A helical phenylalanine, the third of three in a row, lay at the heart of the site that an antibody Fv covered on a sterol carrier protein from Planococcaceae. All structures and binding effects described here were predicted by computer, not measured in a laboratory.

Target: MSGVAINNLIEKIDQDGSGLRGYKNTIQFEFTDVGETYNVQFLEDKAVVVDEVERAACVVQITSENFEKLVAGELNPQTAFFFGKIKAKGDLSQLLKLSSILDYYQK

Starting antibody: VH: EVQLVQSGAEVKKPGESLRISCKGSGYTFTSSYMEWVRQMPGKGLEWMGDIDPDDSDTNYSPSFQGHVTISADKSISTAYLQWSSLKASDTAMYYCARINVPNLILFVYWGQGTLVTVSS VL: DIVMTQTPLSLPVTPGEPASISCKSSQSLLFEGFELNFITWYLQKPGQSPQLLIYWVSDRASGVPDRFSGSGSGTDFTLKISRVEAEDVGVYYCQNRYRGLATFGQGTKLEIK

The two are predicted to dock like this:
Amino acid sequence: MSGVAINNLIEKIDQDGSGLRGYKNTIQFEFTDVGETYNVQFLEDKAVVVDEVERAACVVQITSENFEKLVAGELNPQTAFFFGKIKAKGDLSQLLKLSSILDYYQK
Amino acid sequence: EVQLVQSGAEVKKPGESLRISCKGSGYTFTSSYMEWVRQMPGKGLEWMGDIDPDDSDTNYSPSFQGHVTISADKSISTAYLQWSSLKASDTAMYYCARINVPNLILFVYWGQGTLVTVSS
Amino acid sequence: DIVMTQTPLSLPVTPGEPASISCKSSQSLLFEGFELNFITWYLQKPGQSPQLLIYWVSDRASGVPDRFSGSGSGTDFTLKISRVEAEDVGVYYCQNRYRGLATFGQGTKLEIK
């Protein structure tokens, strides 16, 4: 389930926030297969899900299955973006930072 | 030692079906996309589409959508390009290419090409 | 759809002299403040499969001599060869990839005068 994968990532960050390297921004995940949306606020050394934001820095569109693969290290984020498995709107520099964060917390 | 070996040249008539193949070795087949590129005689390269062999997620060029089928059989590390009804305008060289982007480094490996001739 | 336009289509060059090939996209590759520059250059030598030269606008592939360089941004991209050698003969293609779709330019045939 998409919410479980998001929460698992947040728990890893809460246990060791050093992988964020001080990152502070909000990324919205839209799970296109189930129609669910999660606003994840990165707060330098922790992350939280918030109910609403007026403006996320980046919106990431992905299926829940592909997000689970990303978090598990079974899908390469750069390959997925290059071939269009991940779509993004907004400040795309945040997608590169997300990729770096996911690399730290994979496995 | 990455190798892409394509099936042999084909001579066909309009209206016939055809499937050509590209077999990958020397790497984990499901870890990389495979794409197909057409080159008509005396013309440039045209991207036709690609496939993730792991889950068969496929992208097509708008110019080729509905005219060809791209598929893969990961059990034998092989990608396919298929026509249900060939036209004379399908006469071309067809290349497969293995593409991977680990850590933002692009790796591309090309097959030797398959010449398809369609004539009445 | 993105169109990639190469100029010139034919480029006769004297050995030892520089060469420059232009590639222009039909629309900007920027998306809301971030430039996605998946610009790739290939060389197809006579009778061979294409080979990768440059990716991400300016990064040389492994084994590519440093006389090859790429540059550009927005809609305008350039491949330069500082000193053309006989082995550089062939057709040069730029390629863009955007949102999972790829497009080649028409090709530039480099020939020795």
């Amino acid at each position: 389930m998409s919410g479980v994968a998001i929460n698992n990532l947040i728990e890893k960050i809460d246990q060791d926030g050093s992988g964020l390297r001080g990152y502070k921004n909000t990324i919205q995940f839209e799970f296109t297969d189930v129609g669910e949306t999660y606003n994840v606020q990165f707060l330098e050394d922790k992350a939280v899900v918030v109910d609403e934001v007026e403006r996320a820095a980046c919106v990431v569109q992905i299926t829940s299955e592909n997000f689970e693969k990303l978090v598990a290290g079974e899908l390469n984020p750069q390959t997925a973006f290059f071939f269009g498995k991940i779509k993004a709107k907004g400040d795309l520099s945040q997608l590169l930072k997300l990729s770096s964060i996911l690399d730290y917390y994979q496995k | 030692e990455v190798q892409l070996v394509q099936s042999g040249a084909e001579v066909k008539k309009p209206g016939e079906s055809l499937r050509i193949s590209c077999k990958g070795s020397g790497y984990t087949f499901t870890s990389s996309y495979m794409e197909w590129v057409r080159q008509m005689p005396g013309k440039g390269l045209e991207w036709m589409g690609d496939i993730d062999p792991d889950d068969s997620d496929t992208n097509y060029s708008p110019s080729f959508q509905g005219h060809v089928t791209i598929s893969a059989d990961k059990s034998i590390s092989t990608a396919y390009l298929q026509w249900s009804s060939l036209k004379a305008s399908d006469t071309a060289m067809y290349y497969c290419a293995r593409i991977n982007v680990p850590n933002l480094i692009l790796f591309v490996y090309w097959g030797q090409g398959t010449l398809v001739t369609v004539s009445s | 759809d993105i169109v990639m336009t190469q100029t010139p289509l034919s480029l006769p060059v004297t050995p030892g002299e520089p060469a420059s090939i232009s590639c222009k996209s039909s629309q900007s590759l920027l998306f809301e403040g971030f430039e996605l520059n998946f610009i790739t250059w290939y060389l197809q030598k006579p009778g061979q499969s294409p080979q990768l030269l440059i990716y991400w606008v300016s990064d040389r592939a492994s084994g590519v001599p440093d006389r090859f360089s790429g540059s550009g941004s927005g809609t305008d991209f350039t491949l330069k060869i500082s000193r053309v050698e006989a082995e550089d003969v062939g057709v040069y293609y730029c390629q863009n990839r955007y949102r999972g779709l790829a497009t080649f330019g028409q090709g530039t045939k480099l020939e020795i005068k």

Residues are numbered sequentially along each chain, and antibody positions are marked VH or VL. That phenylalanine, target F83, was surrounded mainly by VH. Its neighbours F81 and F82 faced mostly VL, while target K85, in the adjoining loop, met the aspartates of CDR-H2.

## Mutant 1: three CDRs

VH D57Y, VH I99V and VL R97N came together. VH D57 had rested against target K85, VH I99 against F83, and VL R97 against F82 and F83. The result was a large predicted loss against the starting design. No reliable pose emerged. Shortening two side chains around F83 may have loosened the packing, though no single mutation could be blamed.

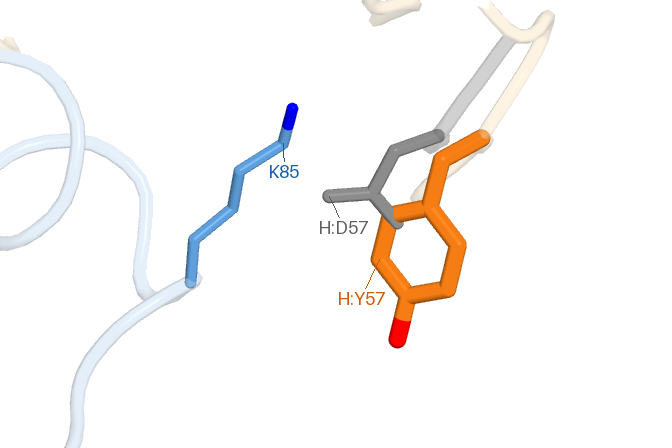
VH D57Y is overlaid on the earlier pose near target K85, with the old side chain gray, the new one orange and target residues blue. Throughout, dashed lines are the polar contacts of just the one model drawn; the discussion ignores those that don't recur across predictions.

## Mutant 2: a CDR-L1 phenylalanine

VL F31L replaced a ring that packed on target A88 and K89. The mutant scored about level with the start, which was retained. The leucine met target F81 instead, and VL F34 picked up A88, so one hydrophobic contact seemed to substitute for another.

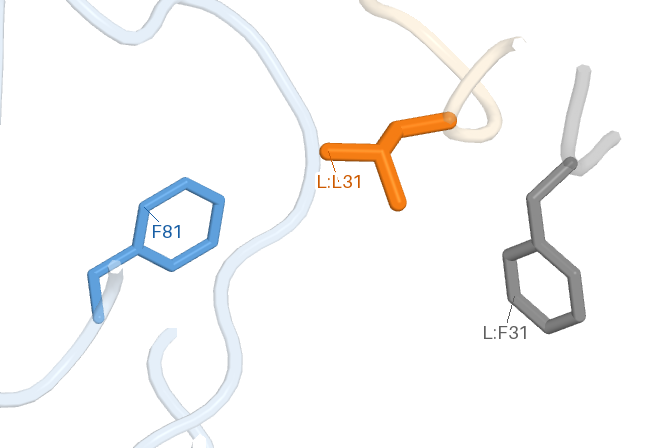
VL F31L is shown in the new pose with target F81.

## Mutant 3: CDR-L1 and CDR-L3

The mutations were VL E32D, L36T and R97E. VL E32 had grazed target K89 and G90, L36 had packed on F81 and L92, and R97 on F82 and F83. The predicted effect was negative, and the mutant was dropped. Its pose was uncertain, but a small polar threonine and an acid plausibly made poor covers for aromatic rings.

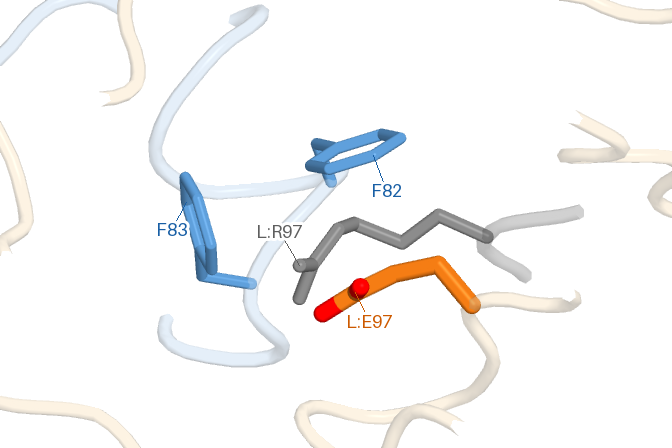
VL R97E is shown beside target F82 and F83.

## Mutant 4: a CDR-L1 glycine

VL G33A added a methyl group where glycine had made no lasting contact. It was predicted to be helpful and became the best design so far. The alanine packed on target L92 and L95, and the pose shifted. VL F34 gained target F81, VL W56 gained F82 and VH V101 gained T79, while VL L36 and F38 left F81 and VL F31 left K89. The methyl probably suited the leucine-rich helix, and may also have stiffened the loop.

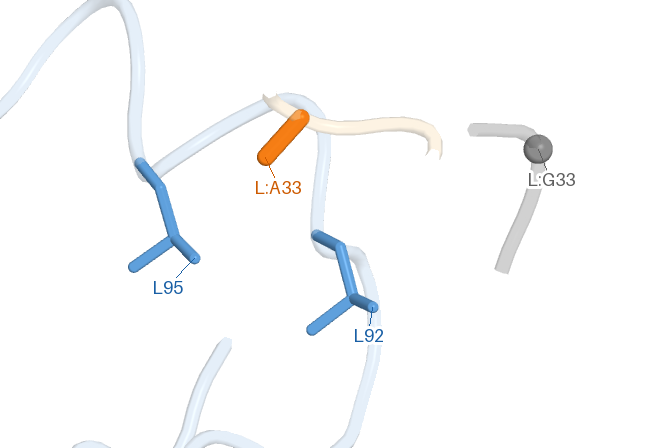
VL G33A is shown in the new pose with target L92 and L95.

## Mutant 5: a CDR-H2 aspartate

VH D52I removed a salt bridge to target K85. This mutant scored far below the best design so far and could not be placed with confidence. Isoleucine cannot pair with a lysine's charge, so the lost bridge was the likely cause.

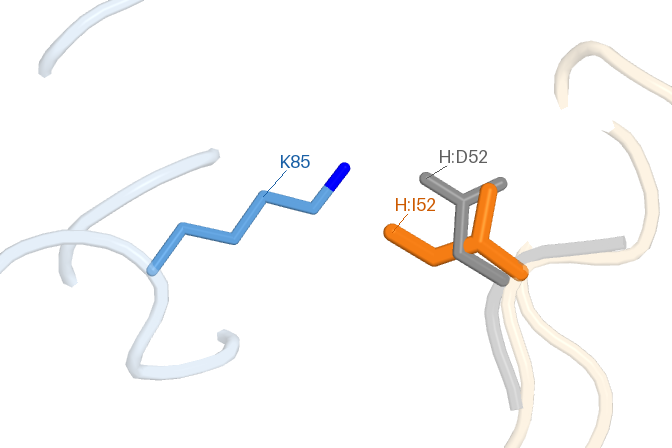
VH D52I is overlaid on the earlier pose beside target K85.

## Mutant 6: two rings

VH Y33L and VL F34L exchanged rings for leucines. The tyrosine had packed on target F83, the phenylalanine on Q78 and F81. A large predicted loss followed, with no dependable pose. Leucine is hydrophobic too, but perhaps lacked the broad, flat face these contacts needed.

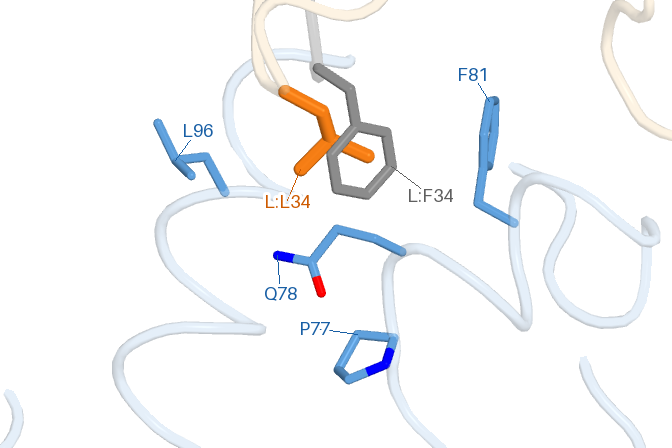
VL F34L is shown with target P77, Q78, F81 and L96.

## Mutant 7: the flanks of CDR-H2

VH D50A was paired with VH N59Q. D50 had only brushed target F83, while N59 had hydrogen-bonded to its backbone. The pair ranked worse and was discarded. Glutamine kept the bond, alanine made no lasting contact, and the pose moved. Despite new packing by VH on target T79, F82 and L96, VL A33 lost L92 and L95, and VL F34 lost F81. Those distant losses may explain the decline.

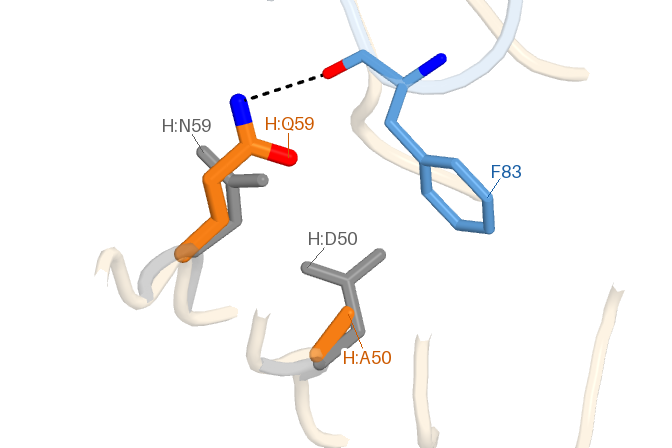
VH N59Q and D50A are shown in the new pose with target F83.

## Mutant 8: CDR-H1 and CDR-H2

VH Y33R changed the tyrosine on target F83, and VH D55A removed salt bridges to target K69 and K85. Together they were predicted to be very harmful. The arginine still packed on F83 but brought positive charge close to K85, and the alanine had no stable partner. Both mutations probably made the surface less welcoming to the lysines.

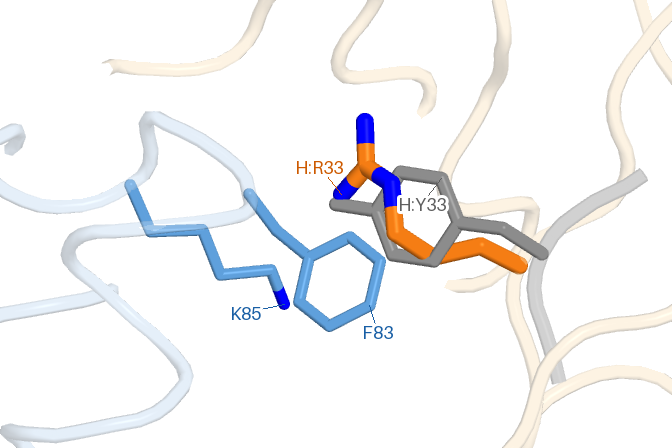
VH Y33R is shown with target F83 and K85.

## Mutant 9: three rings

VH Y33D, VL F31Y and VL F38E altered residues lying on target F83, F81 and F82, respectively. The predicted effect was strongly negative, and no trustworthy pose was found. Burying two acids against phenylalanines would be costly, a likelier explanation than the added hydroxyl at VL 31.

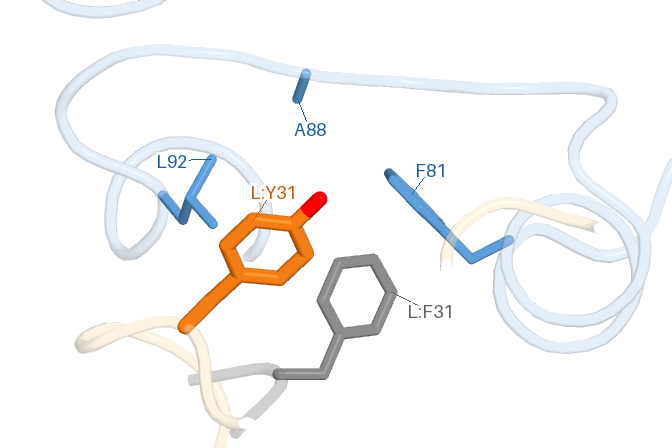
VL F31Y is overlaid on the earlier pose with target F81, A88 and L92.

## Mutant 10: two CDR-L1 phenylalanines

VL F31L returned, now with VL F34L. Both rings had touched target F81, and F34 also Q78. The mutant scored below the best design so far. Both leucines reached F81, but the Q78 contact disappeared, VL A33 lost L95 and VH V101 lost T79. Since F31L alone had seemed harmless, albeit in an earlier pose, suspicion fell on F34L.

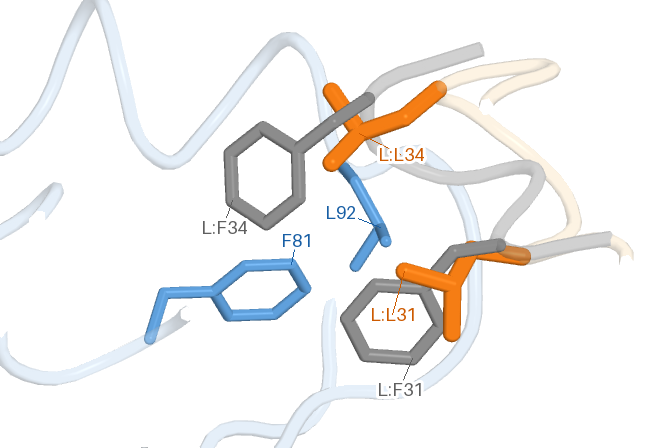
VL F34L and F31L are shown in the new pose with target F81 and L92.

## Mutant 11: CDR-H2 and CDR-L3

VH D57W was combined with VL R99E. The aspartate had packed on target K85, and the arginine had hydrogen-bonded to the backbone of A88. A predicted gain made this the best design so far. Tryptophan kept K85 and reached T63, while glutamate packed on K87. Wider coverage and an acid near a lysine could each have helped. An aromatic at VH 57 was no guarantee, since mutant 1 had carried tyrosine there.

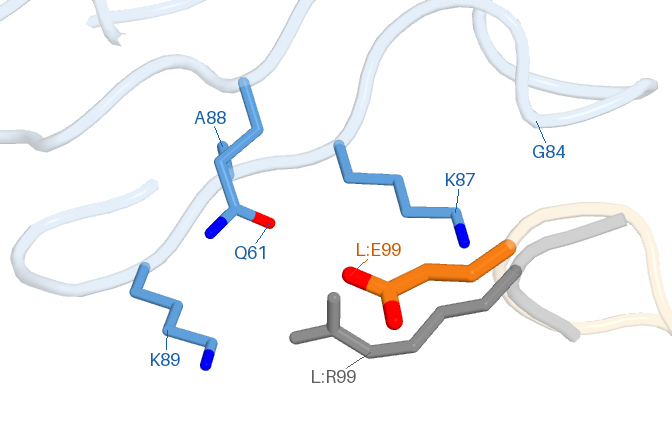
VL R99E is shown with target Q61, G84, K87, A88 and K89.

## Mutant 12: VL 36 and 97

VL L36I changed a residue then without steady contact, and VL R97Q one lying across target F82 and F83. The predicted effect was negative, so neither was kept. Isoleucine stayed out of contact. Glutamine packed on F82 and bonded to its backbone but missed F83, suggesting that arginine's reach mattered.

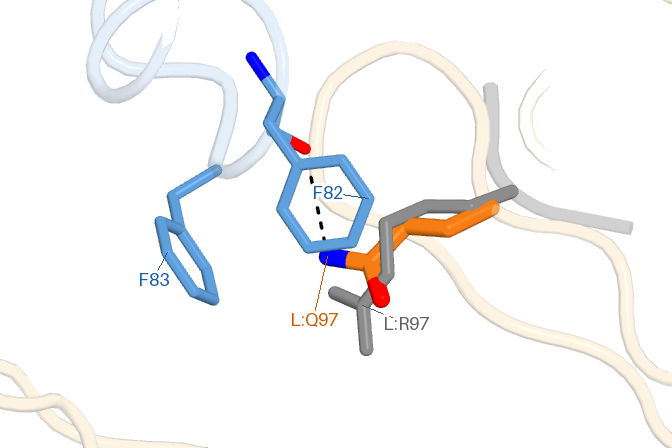
VL R97Q is shown with target F82 and F83.

## Mutant 13: a CDR-H3 isoleucine

VH I105K put a charge at a position with no regular target partner. It was predicted to be harmless but no improvement, and was not adopted. The lysine also stayed clear of the target, which probably explained the indifference.

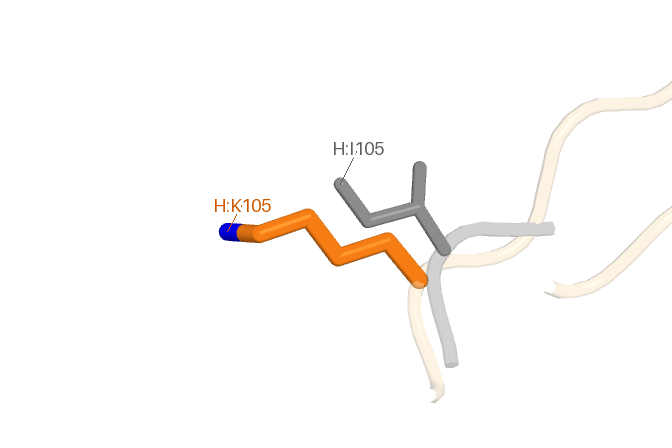
VH I105K is shown with no target residue close enough to draw.

## Mutant 14: three aromatic substitutions

VH D52Y, VH N59Y and VL Y98F came together. The old residues had supplied, respectively, a salt bridge to target K85, a hydrogen bond to the F83 backbone and a faint contact with L92. The mutant ranked far worse and had no credible pose. As in mutant 5, losing the aspartate was a likely contributor, and the bulky tyrosines may also have crowded the interface.

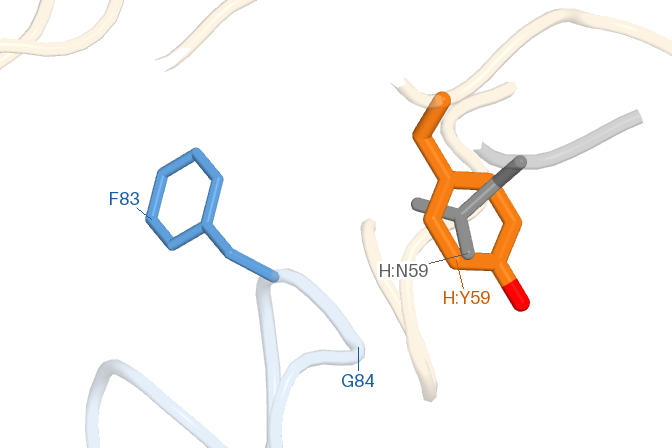
VH N59Y is shown with target F83 and G84.

## Mutant 15: CDR-H1, CDR-H3 and CDR-L1

VH S31K and N100D accompanied VL F31L. The serine had lacked steady contact, the asparagine had skimmed target T79, and the phenylalanine had packed on F81 and L95. The trio scored above the best design so far and replaced it. Neither new VH residue held a contact, but the leucine packed on F81 and F82. VL L36 gained F82 and VL E99 formed a backbone hydrogen bond with F81, while VH I99 and V101 lost F82 and V101 lost T79. Closer VL packing may have helped, although F31L had shown no benefit alone and the credit could not be divided.

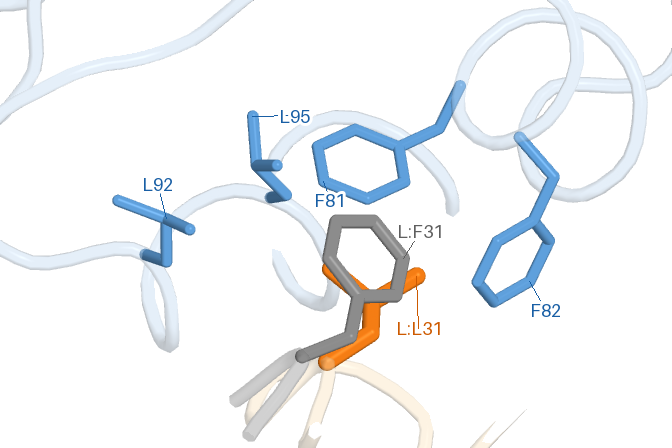
VL F31L is shown with target F81, F82, L92 and L95.

## What the predictions favor

Mutant 15 was the overall best, carrying VH S31K, D57W and N100D with VL F31L, G33A and R99E. It ranked far better than the start, with a moderately confident predicted interface.

Final antibody: VH: EVQLVQSGAEVKKPGESLRISCKGSGYTFTKSYMEWVRQMPGKGLEWMGDIDPDDSWTNYSPSFQGHVTISADKSISTAYLQWSSLKASDTAMYYCARIDVPNLILFVYWGQGTLVTVSS VL: DIVMTQTPLSLPVTPGEPASISCKSSQSLLLEAFELNFITWYLQKPGQSPQLLIYWVSDRASGVPDRFSGSGSGTDFTLKISRVEAEDVGVYYCQNRYEGLATFGQGTKLEIK

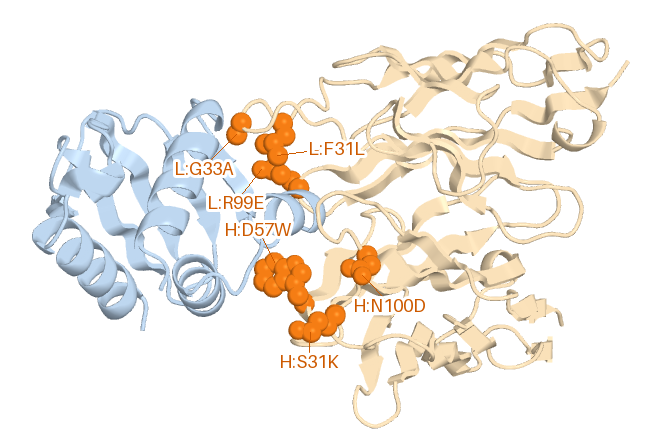
The final complex is shown with the target pale blue, the antibody pale orange and the mutated side chains as orange spheres.

The predictions favor broad packing over target F81, F82 and F83: rings at VH 33 and VL 38 and 56, aliphatic side chains at VH 99 and VL 31 and 36, and the long arginine at VL 97. Along target Q78, L95 and L96, they favor alanine at VL 33 and phenylalanine at VL 34. The lysine-rich side suits aspartates at VH 52 and 55, with asparagine at VH 59 bonding to the F83 backbone. Tryptophan at VH 57 and glutamate at VL 99 are supported as a pair.

The changes to avoid, mostly judged in combinations, are removing the salt bridges to K85, adding positive charge beside it, placing acids against the phenylalanines, and shortening VH Y33, VL F34 or VL R97.